Target, DUF1737 domain-containing protein: MKVYRFITGPDDAKFCHRVTEALNKGWELAGSPSYAFNAASGVMHCGQAVTKVVEGKEYHPDMKLGEQ

Starting antibody Fv, numbered sequentially along its heavy (H:) and light (L:) chains: VH: QVQLVESGGGVVRPGRSLRLSCAASGFTISDYESNWVRQAPGKGLEWVAHISAARGIKMYRDSVKGRFTISRDDSKNTLYLQMNSLRTEDTAVYYCAREDDNAKEYWDPGVQLGVWGLGTTVTVSS VL: DIVMTQSPLSLSVTPGEPASISCRSSQSVEDDDDDDLLDWYLQKPGHSPQLLIYLASKRASGVPDRFSGSGSGTEYTLKISRVEAEDVGVYYCMQSFLSPFTFGQGTKLEIK

Folding the sequences together gives this model.
Amino acid sequence: MKVYRFITGPDDAKFCHRVTEALNKGWELAGSPSYAFNAASGVMHCGQAVTKVVEGKEYHPDMKLGEQ
Amino acid sequence: QVQLVESGGGVVRPGRSLRLSCAASGFTISDYESNWVRQAPGKGLEWVAHISAARGIKMYRDSVKGRFTISRDDSKNTLYLQMNSLRTEDTAVYYCAREDDNAKEYWDPGVQLGVWGLGTTVTVSS
Amino acid sequence: DIVMTQSPLSLSVTPGEPASISCRSSQSVEDDDDDDLLDWYLQKPGHSPQLLIYLASKRASGVPDRFSGSGSGTEYTLKISRVEAEDVGVYYCMQSFLSPFTFGQGTKLEIK
């Protein structure tokens, strides 16, 4: 099974730590990061897609993708 | 022991300013996300402002934007709320609140307010 | 702004009986990682609020296991399996998915 996550957050160290934690859990970067103004919060937000291959498991819609 | 203690509340006339302080002990203020939450007499909770860890990215509810400023002084381990152009609607108990230790440990998204001060009362009346 | 609507607004419970409080958001508060950015707080009379449940279903440190949270997307529930006298107070849900962060209007729990 191939799993996709789009990790997002304000432009701060917390975003970098969340992506780093994903990498150390076996996720891989997928494409370039995104950086955009969020009008609701009034601050810049970052995004980074990551993917992971999970062997011997089938996708089910009720799965928590971040826990794979 | 982790503790937050607010001070600087009082009775003021509309249009005046107050500065609230929130002294942190048992942890370093800049390592955690911090918030101000208020409660008008007999009313529910209302989020006011947020400051992120490290870079100190600030967010505000619309009704206080341009009038209130959240900040911290890392050398004093203290969070602040500068309240300018106060209105009668700003009358409330003001709490400082820090992100929960579990949220910090696991880099959880969102804001989980695990540590609260006792509150300081601001009364704006003529 | 995301409006959080609690039901009921007031509830009176016989000690030892269960209680249930619902919270509905005007839009999804589930993020792209399937985390529900919905917390529950209790404010006991004369006290500061305290965190009970975070990420919809996780108990905060020191919270008894008679408290449980569930739900996803726009509908969330706090359950107390056996109400005790110390559970008296006002319960608030809060979303932190999108600024401005918003609380429900509160549910007052009283003992019959």

All structures and outcomes here are computed predictions rather than measurements, and real binding may differ.

## Variant 1: H:33 and H:55

Against the target, H:p.Glu33Met + H:p.Arg55Gly is predicted to perform worse than the starting design, which remains the working design. H:Glu33 forms a salt bridge with target Lys14, while H:Arg55 pairs with target Asp11, hydrogen-bonds to its backbone and rests against Asp12. Methionine and glycine supply neither charge, a likely cause of the drop, although the variant cannot be placed reliably on the target.

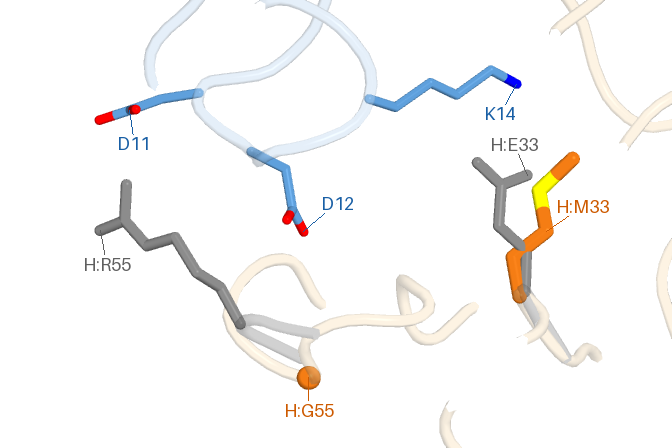
H:p.Glu33Met + H:p.Arg55Gly overlaid on the earlier pose, with old side chains gray, new ones orange and target Asp11, Asp12 and Lys14 blue. In every panel, a dashed line is a polar contact in that particular model; the text follows the consensus of the predictions, so the two can differ.

## Variant 2: H:109 and H:110

Predicted binding strength for H:p.Pro109Met + H:p.Gly110Glu is lower than for the working design. Both original residues graze target Lys14, and the proline also brushes target Arg18. The variant's position is uncertain, so its contacts offer no explanation. Proline and glycine often shape turns, and replacing them may distort CDR-H3.

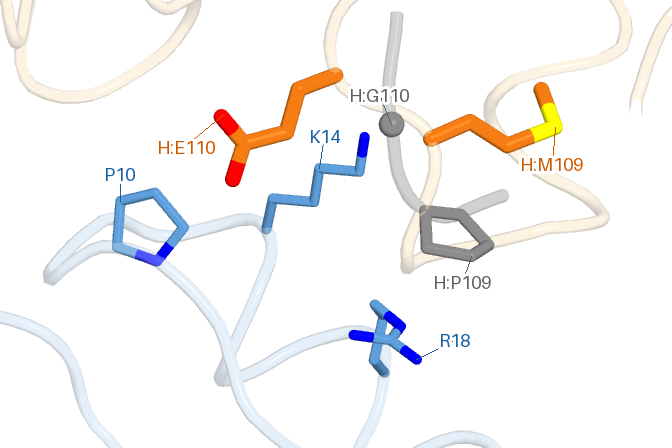
H:p.Pro109Met + H:p.Gly110Glu overlaid on the earlier pose, near target Pro10, Lys14 and Arg18.

## Variant 3: H:107 and H:110

With H:p.Trp107Leu + H:p.Gly110Asp, the complex is expected to weaken. H:Trp107 lies against Lys14 and His17 on a target helix. Leucine offers less surface and aspartate restricts the backbone more than glycine, but without a dependable model of this complex, either explanation is tentative.

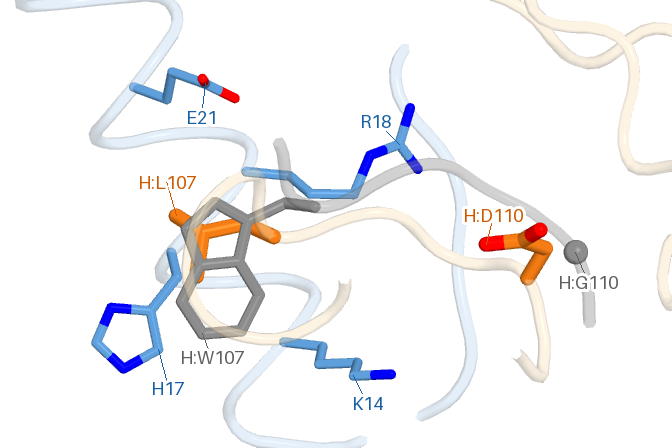
H:p.Trp107Leu + H:p.Gly110Asp beside target Lys14, His17, Arg18 and Glu21.

## Variant 4: L:33

The modelled binding of L:p.Asp33Glu roughly parallels that of the working design. Either acid in this CDR-L1 position lies against target Arg5 and forms salt bridges with Arg5 and Arg18, so the extra length seems tolerated. L:Asp34 gains packing against target Lys64 without evident benefit, and the substitution is not kept.

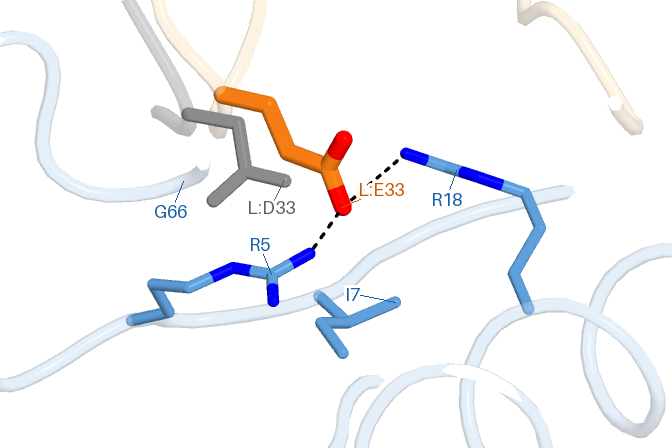
L:p.Asp33Glu among target Arg5, Ile7, Arg18 and Gly66.

## Variant 5: H:54 and H:57

H:p.Ala54Asp + H:p.Ile57Val versus the working design: stronger predicted binding. In CDR-H2, H:Ala54 only skims target Asp12 and Ala13, whereas aspartate packs against both and hydrogen-bonds to the Ala13 backbone. The smaller H:Val57 retains contact with target Asp12 and Val43 and adds Pro10 and Asp11.

This closer fit appears to outweigh some costs. H:Ser52 trades its hydrogen bond to target Asp12 for packing, H:Arg55 loses its bond to the target Asp11 backbone, and H:Glu33 now sits near the like charge of target Asp12. Both substitutions carry forward, with their separate contributions unknown.

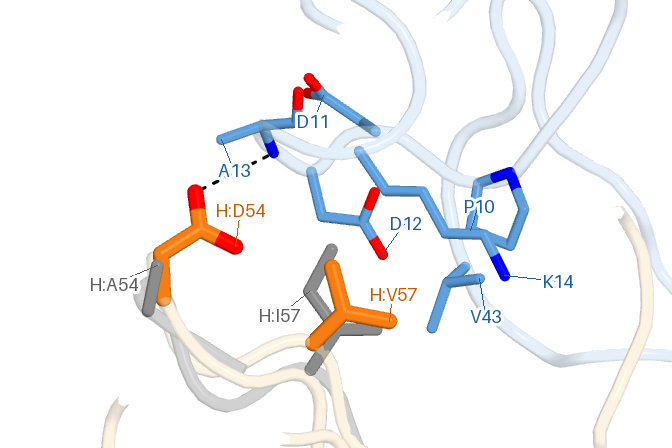
H:p.Ala54Asp + H:p.Ile57Val with target Pro10 through Lys14 and Val43.

## Variant 6: L:98

L:p.Leu98Tyr appears to have little effect on predicted binding. Both side chains reach from CDR-L3 to Ala40 in a target loop, and the ring and hydroxyl find no additional partner. Leucine stays.

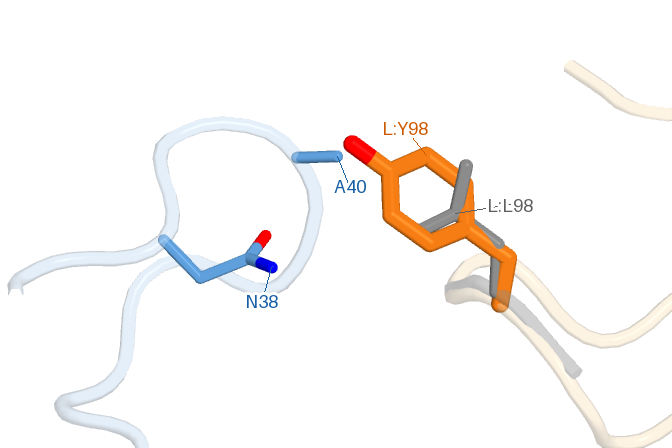
L:p.Leu98Tyr near target Asn38 and Ala40.

## Variant 7: H:56 and H:108

H:p.Gly56Asn + H:p.Asp108Ile is predicted to perform better against the target than the working design. H:Gly56 has no consistent contact, whereas asparagine hydrogen-bonds to the backbone of target Asp11. H:108 bonds to target Lys14 through its own backbone before and after, so that link needs no acidic side chain. The added bond is a plausible source of the gain, but isoleucine may also contribute. Both join the working design.

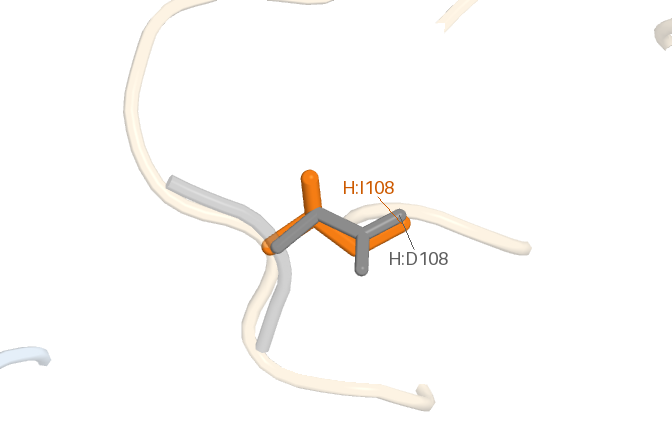
H:p.Asp108Ile, with no target residue near enough to draw.

## Variant 8: L:32

Computed binding strength for L:p.Asp32Asn is higher than for the working design. Aspartate simply rests against Phe6 in a target strand, while asparagine hydrogen-bonds to that residue's backbone. An amide can donate a hydrogen bond where a similarly sized carboxylate cannot, which probably explains the gain. The substitution is kept.

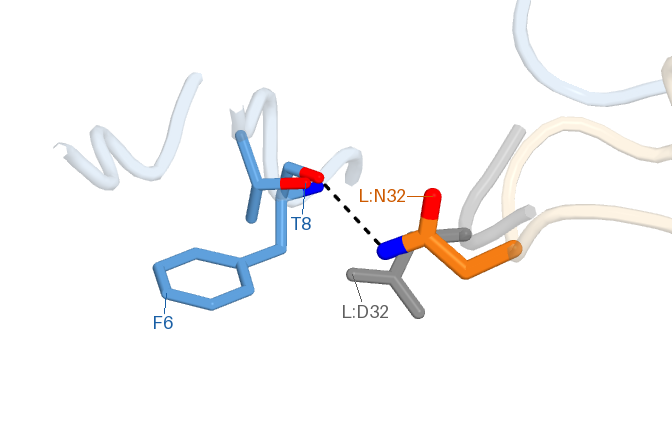
L:p.Asp32Asn beside target Phe6 and Thr8.

## Variant 9: H:54 and L:33

Owing to H:p.Asp54Thr + L:p.Asp33Met, the modelled complex weakens greatly. L:Met33 touches target Arg5 but cannot keep the salt bridge. H:Thr54 still packs against target Asp12 and now hydrogen-bonds to it instead of the Ala13 backbone. Nearby, H:Ser52 switches from packing to hydrogen bonding with target Asp12, and H:Val57 loses target Asp11. The new bonds apparently fail to offset the losses at the two sites.

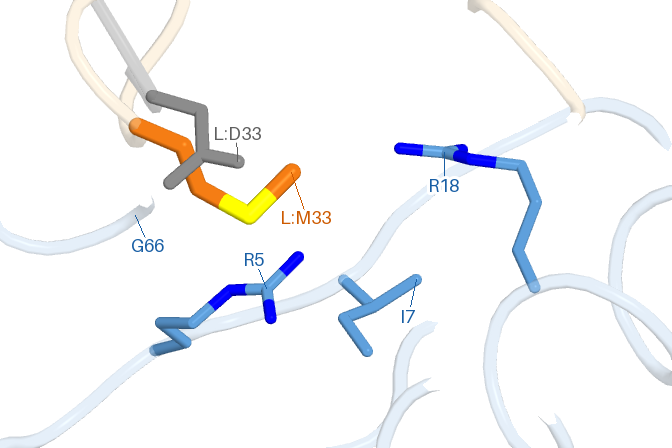
L:p.Asp33Met among target Arg5, Ile7, Arg18 and Gly66.

## Variant 10: H:107 and L:99

In predicted binding, H:p.Trp107Leu + L:p.Ser99Arg underperforms the working design by a wide margin. Tryptophan covers target Lys14, His17 and Arg18. Leucine sits farther along the helix, against Arg18, Glu21, Ala22 and Lys25, with its backbone bonded to Glu21. H:Tyr106 moves onto target His17 and Arg18, while H:Ile108 and H:Gly110 both lose their backbone bonds to target Lys14.

This suggests that tryptophan holds CDR-H3 in register. However, L:Arg99 also gives up serine's contact with target Ser41 and only grazes Pro10, so the cost may be shared.

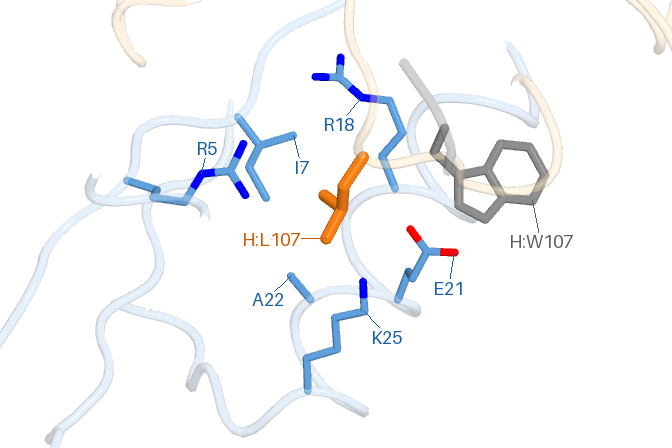
H:p.Trp107Leu with the old binder overlaid on the new pose, near target Arg18, Glu21, Ala22 and Lys25.

## Variant 11: H:57 and H:59

H:p.Val57Ile + H:p.Met59Tyr versus the working design: much weaker predicted binding. Isoleucine keeps target Pro10, Asp12 and Val43 but loses Asp11, and tyrosine keeps target Val43 but loses Ser41. H:Asn56 no longer bonds to the target Asp11 backbone, and H:Asp54 faces the like charge of target Asp12 without packing against it. The added bulk may unseat CDR-H2.

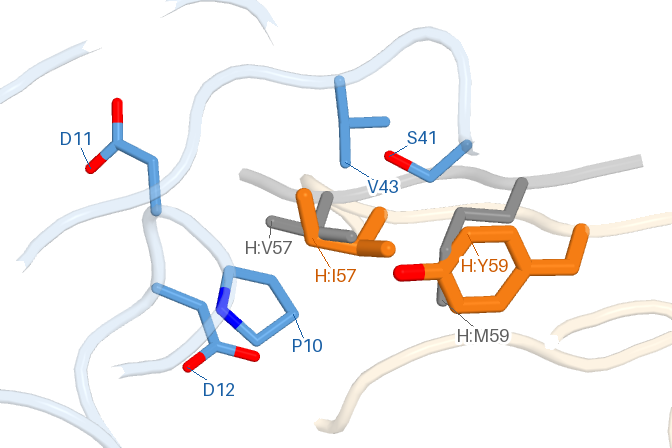
H:p.Val57Ile + H:p.Met59Tyr with target Pro10, Asp11, Asp12, Ser41 and Val43.

## Variant 12: H:50 and H:108

H:p.His50Tyr + H:p.Ile108Gly appears to impair modelled binding severely. H:His50 has no stable target contact, tyrosine scarcely reaches target Asp12, and H:Gly108 preserves the backbone bond to target Lys14. Elsewhere, H:Met59 loses target Ser41 and the L:Asp34 backbone gains a bond to target Lys64. These small shifts do not explain so large a drop. A looser CDR-H3 or crowding around the tyrosine are possibilities.

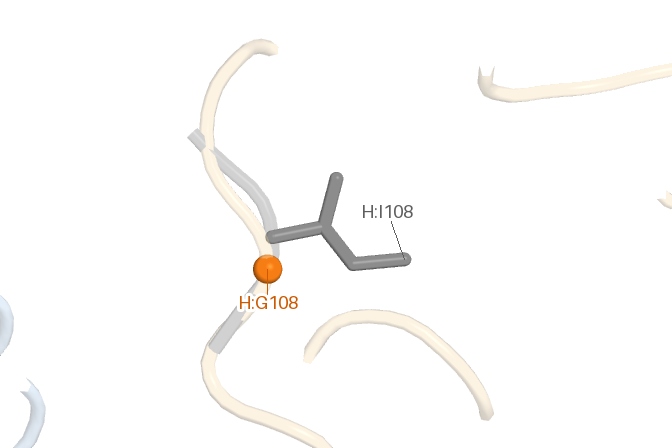
H:p.Ile108Gly, with no target residue within drawing range.

## Variant 13: H:110 and L:99

Against the target, H:p.Gly110Val + L:p.Ser99Thr is expected to perform worse than the working design. Valine loses glycine's backbone bond to target Lys14, perhaps because it cannot adopt the same geometry, and H:Met59 loses target Ser41. L:Thr99 retains contact with target Ser41 and adds a bond to the Ala40 backbone. Even alongside a new salt bridge from H:Glu99 to target Lys14 and a backbone bond from L:Asp34 to target Lys64, this seems insufficient compensation.

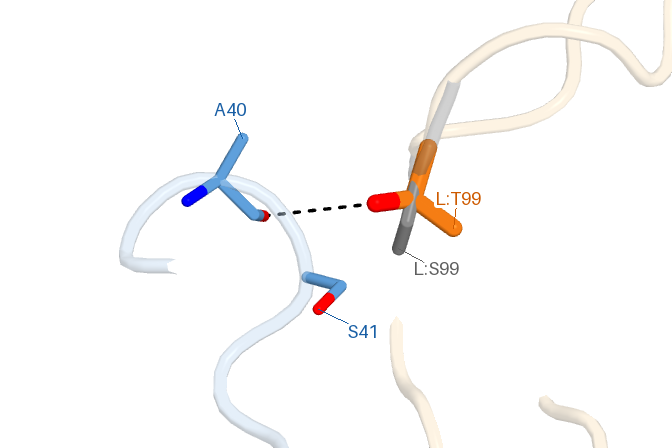
L:p.Ser99Thr beside target Ala40 and Ser41.

## Variant 14: H:57 and L:32

The computed binding of H:p.Val57Phe + L:p.Asn32Trp falls far short of the working design's. Phenylalanine retains target Pro10 and Val43 but loses Asp11 and Asp12. H:Asp54 also loses its packing against target Asp12, and H:Asn56 its bond to target Asp11. L:Trp32 lies against target Phe6 and Thr8 without asparagine's hydrogen bond. At both sites, a large ring seems a poor exchange for a close fit to the target backbone.

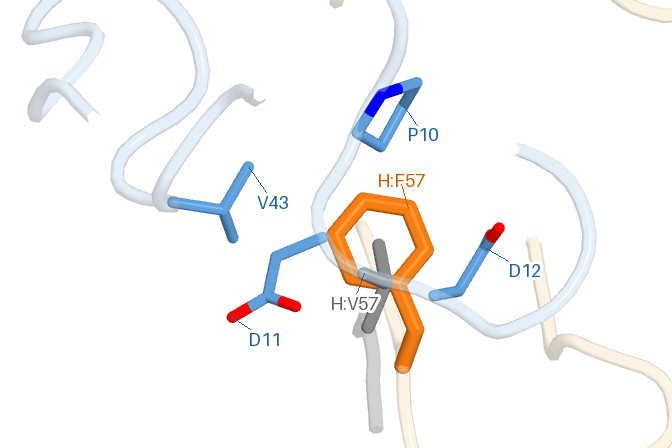
H:p.Val57Phe with target Pro10, Asp11, Asp12 and Val43.

## Variant 15: H:99 and H:106

With H:p.Glu99Asp + H:p.Tyr106Ile, the complex is predicted to weaken. Shortening H:Glu99 removes a marginal contact with target Lys14, while H:106 only brushes target Glu21 in either form. These contacts leave the result largely unexplained, though both residues may support the shape of CDR-H3.

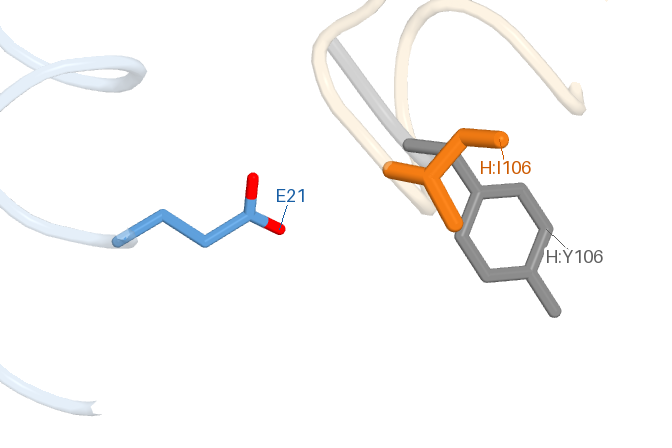
H:p.Tyr106Ile near target Glu21.

## Variant 16: H:109 and L:32

H:p.Pro109Gln + L:p.Asn32Ile underperforms the working design in modelled binding. Where proline skims target Lys14 and Arg18, glutamine packs against Arg18 and bonds to the target Thr8 backbone. However, H:Gly110 loses its backbone bond to target Lys14, and L:Ile32 touches target Phe6 without a hydrogen bond. Those losses probably outweigh the new contacts.

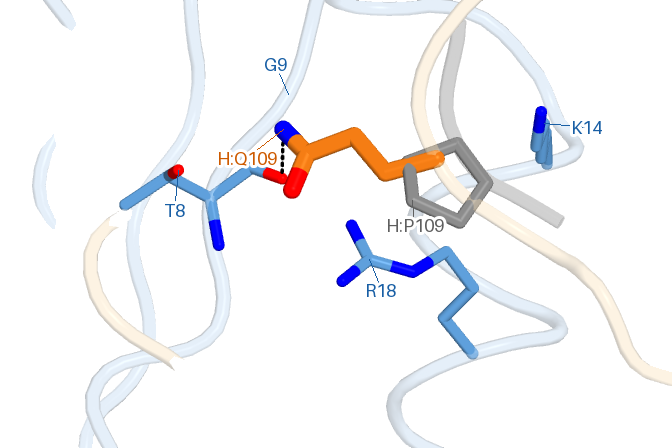
H:p.Pro109Gln with target Thr8, Gly9, Lys14 and Arg18.

## Resulting design

The best design carries H:p.Ala54Asp + H:p.Gly56Asn + H:p.Ile57Val + H:p.Asp108Ile + L:p.Asp32Asn, from variants 5, 7 and 8. Its predicted binding is far better than that of the starting design, and its interface is modelled with confidence.

Sequence: VH: QVQLVESGGGVVRPGRSLRLSCAASGFTISDYESNWVRQAPGKGLEWVAHISADRNVKMYRDSVKGRFTISRDDSKNTLYLQMNSLRTEDTAVYYCAREDDNAKEYWIPGVQLGVWGLGTTVTVSS VL: DIVMTQSPLSLSVTPGEPASISCRSSQSVEDNDDDDLLDWYLQKPGHSPQLLIYLASKRASGVPDRFSGSGSGTEYTLKISRVEAEDVGVYYCMQSFLSPFTFGQGTKLEIK

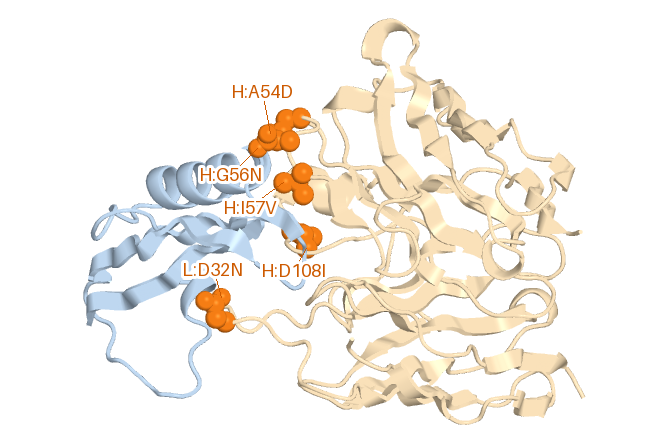
The whole complex, with the target pale blue, the binder pale orange and side chains that differ from the start as orange spheres.

## What the target wants from a binder

The predictions favor compact polar side chains that reach the target backbone: L:Asn32 to Phe6, H:Asp54 to Ala13 and H:Asn56 to Asp11. Only the benefit of L:Asn32 is shown in isolation. They also favor a small hydrophobic H:Val57 against target Pro10 through Asp12 and Val43, with flexible H:Met59 over target Ser41 and Val43.

On the target helix, the preferred arrangement is a broad aromatic H:Trp107 across Lys14, His17 and Arg18, followed by H:Ile108, H:Pro109 and H:Gly110, a stretch whose backbone bonds to target Lys14. Acids suit H:33 and L:33, opposite target Lys14 and Arg5 respectively, and either acid serves at L:33. L:98 accepts leucine or tyrosine against target Ala40, while small L:Ser99 sits against target Ser41.

The predictions disfavor variants that remove those acids, enlarge H:57, put a hydrophobic residue at L:32, or replace H:Trp107, H:Pro109 or H:Gly110, although each of these cautions rests on paired substitutions. Here, preserving the backbone hydrogen bonds generally appears more valuable than adding contacts at their expense.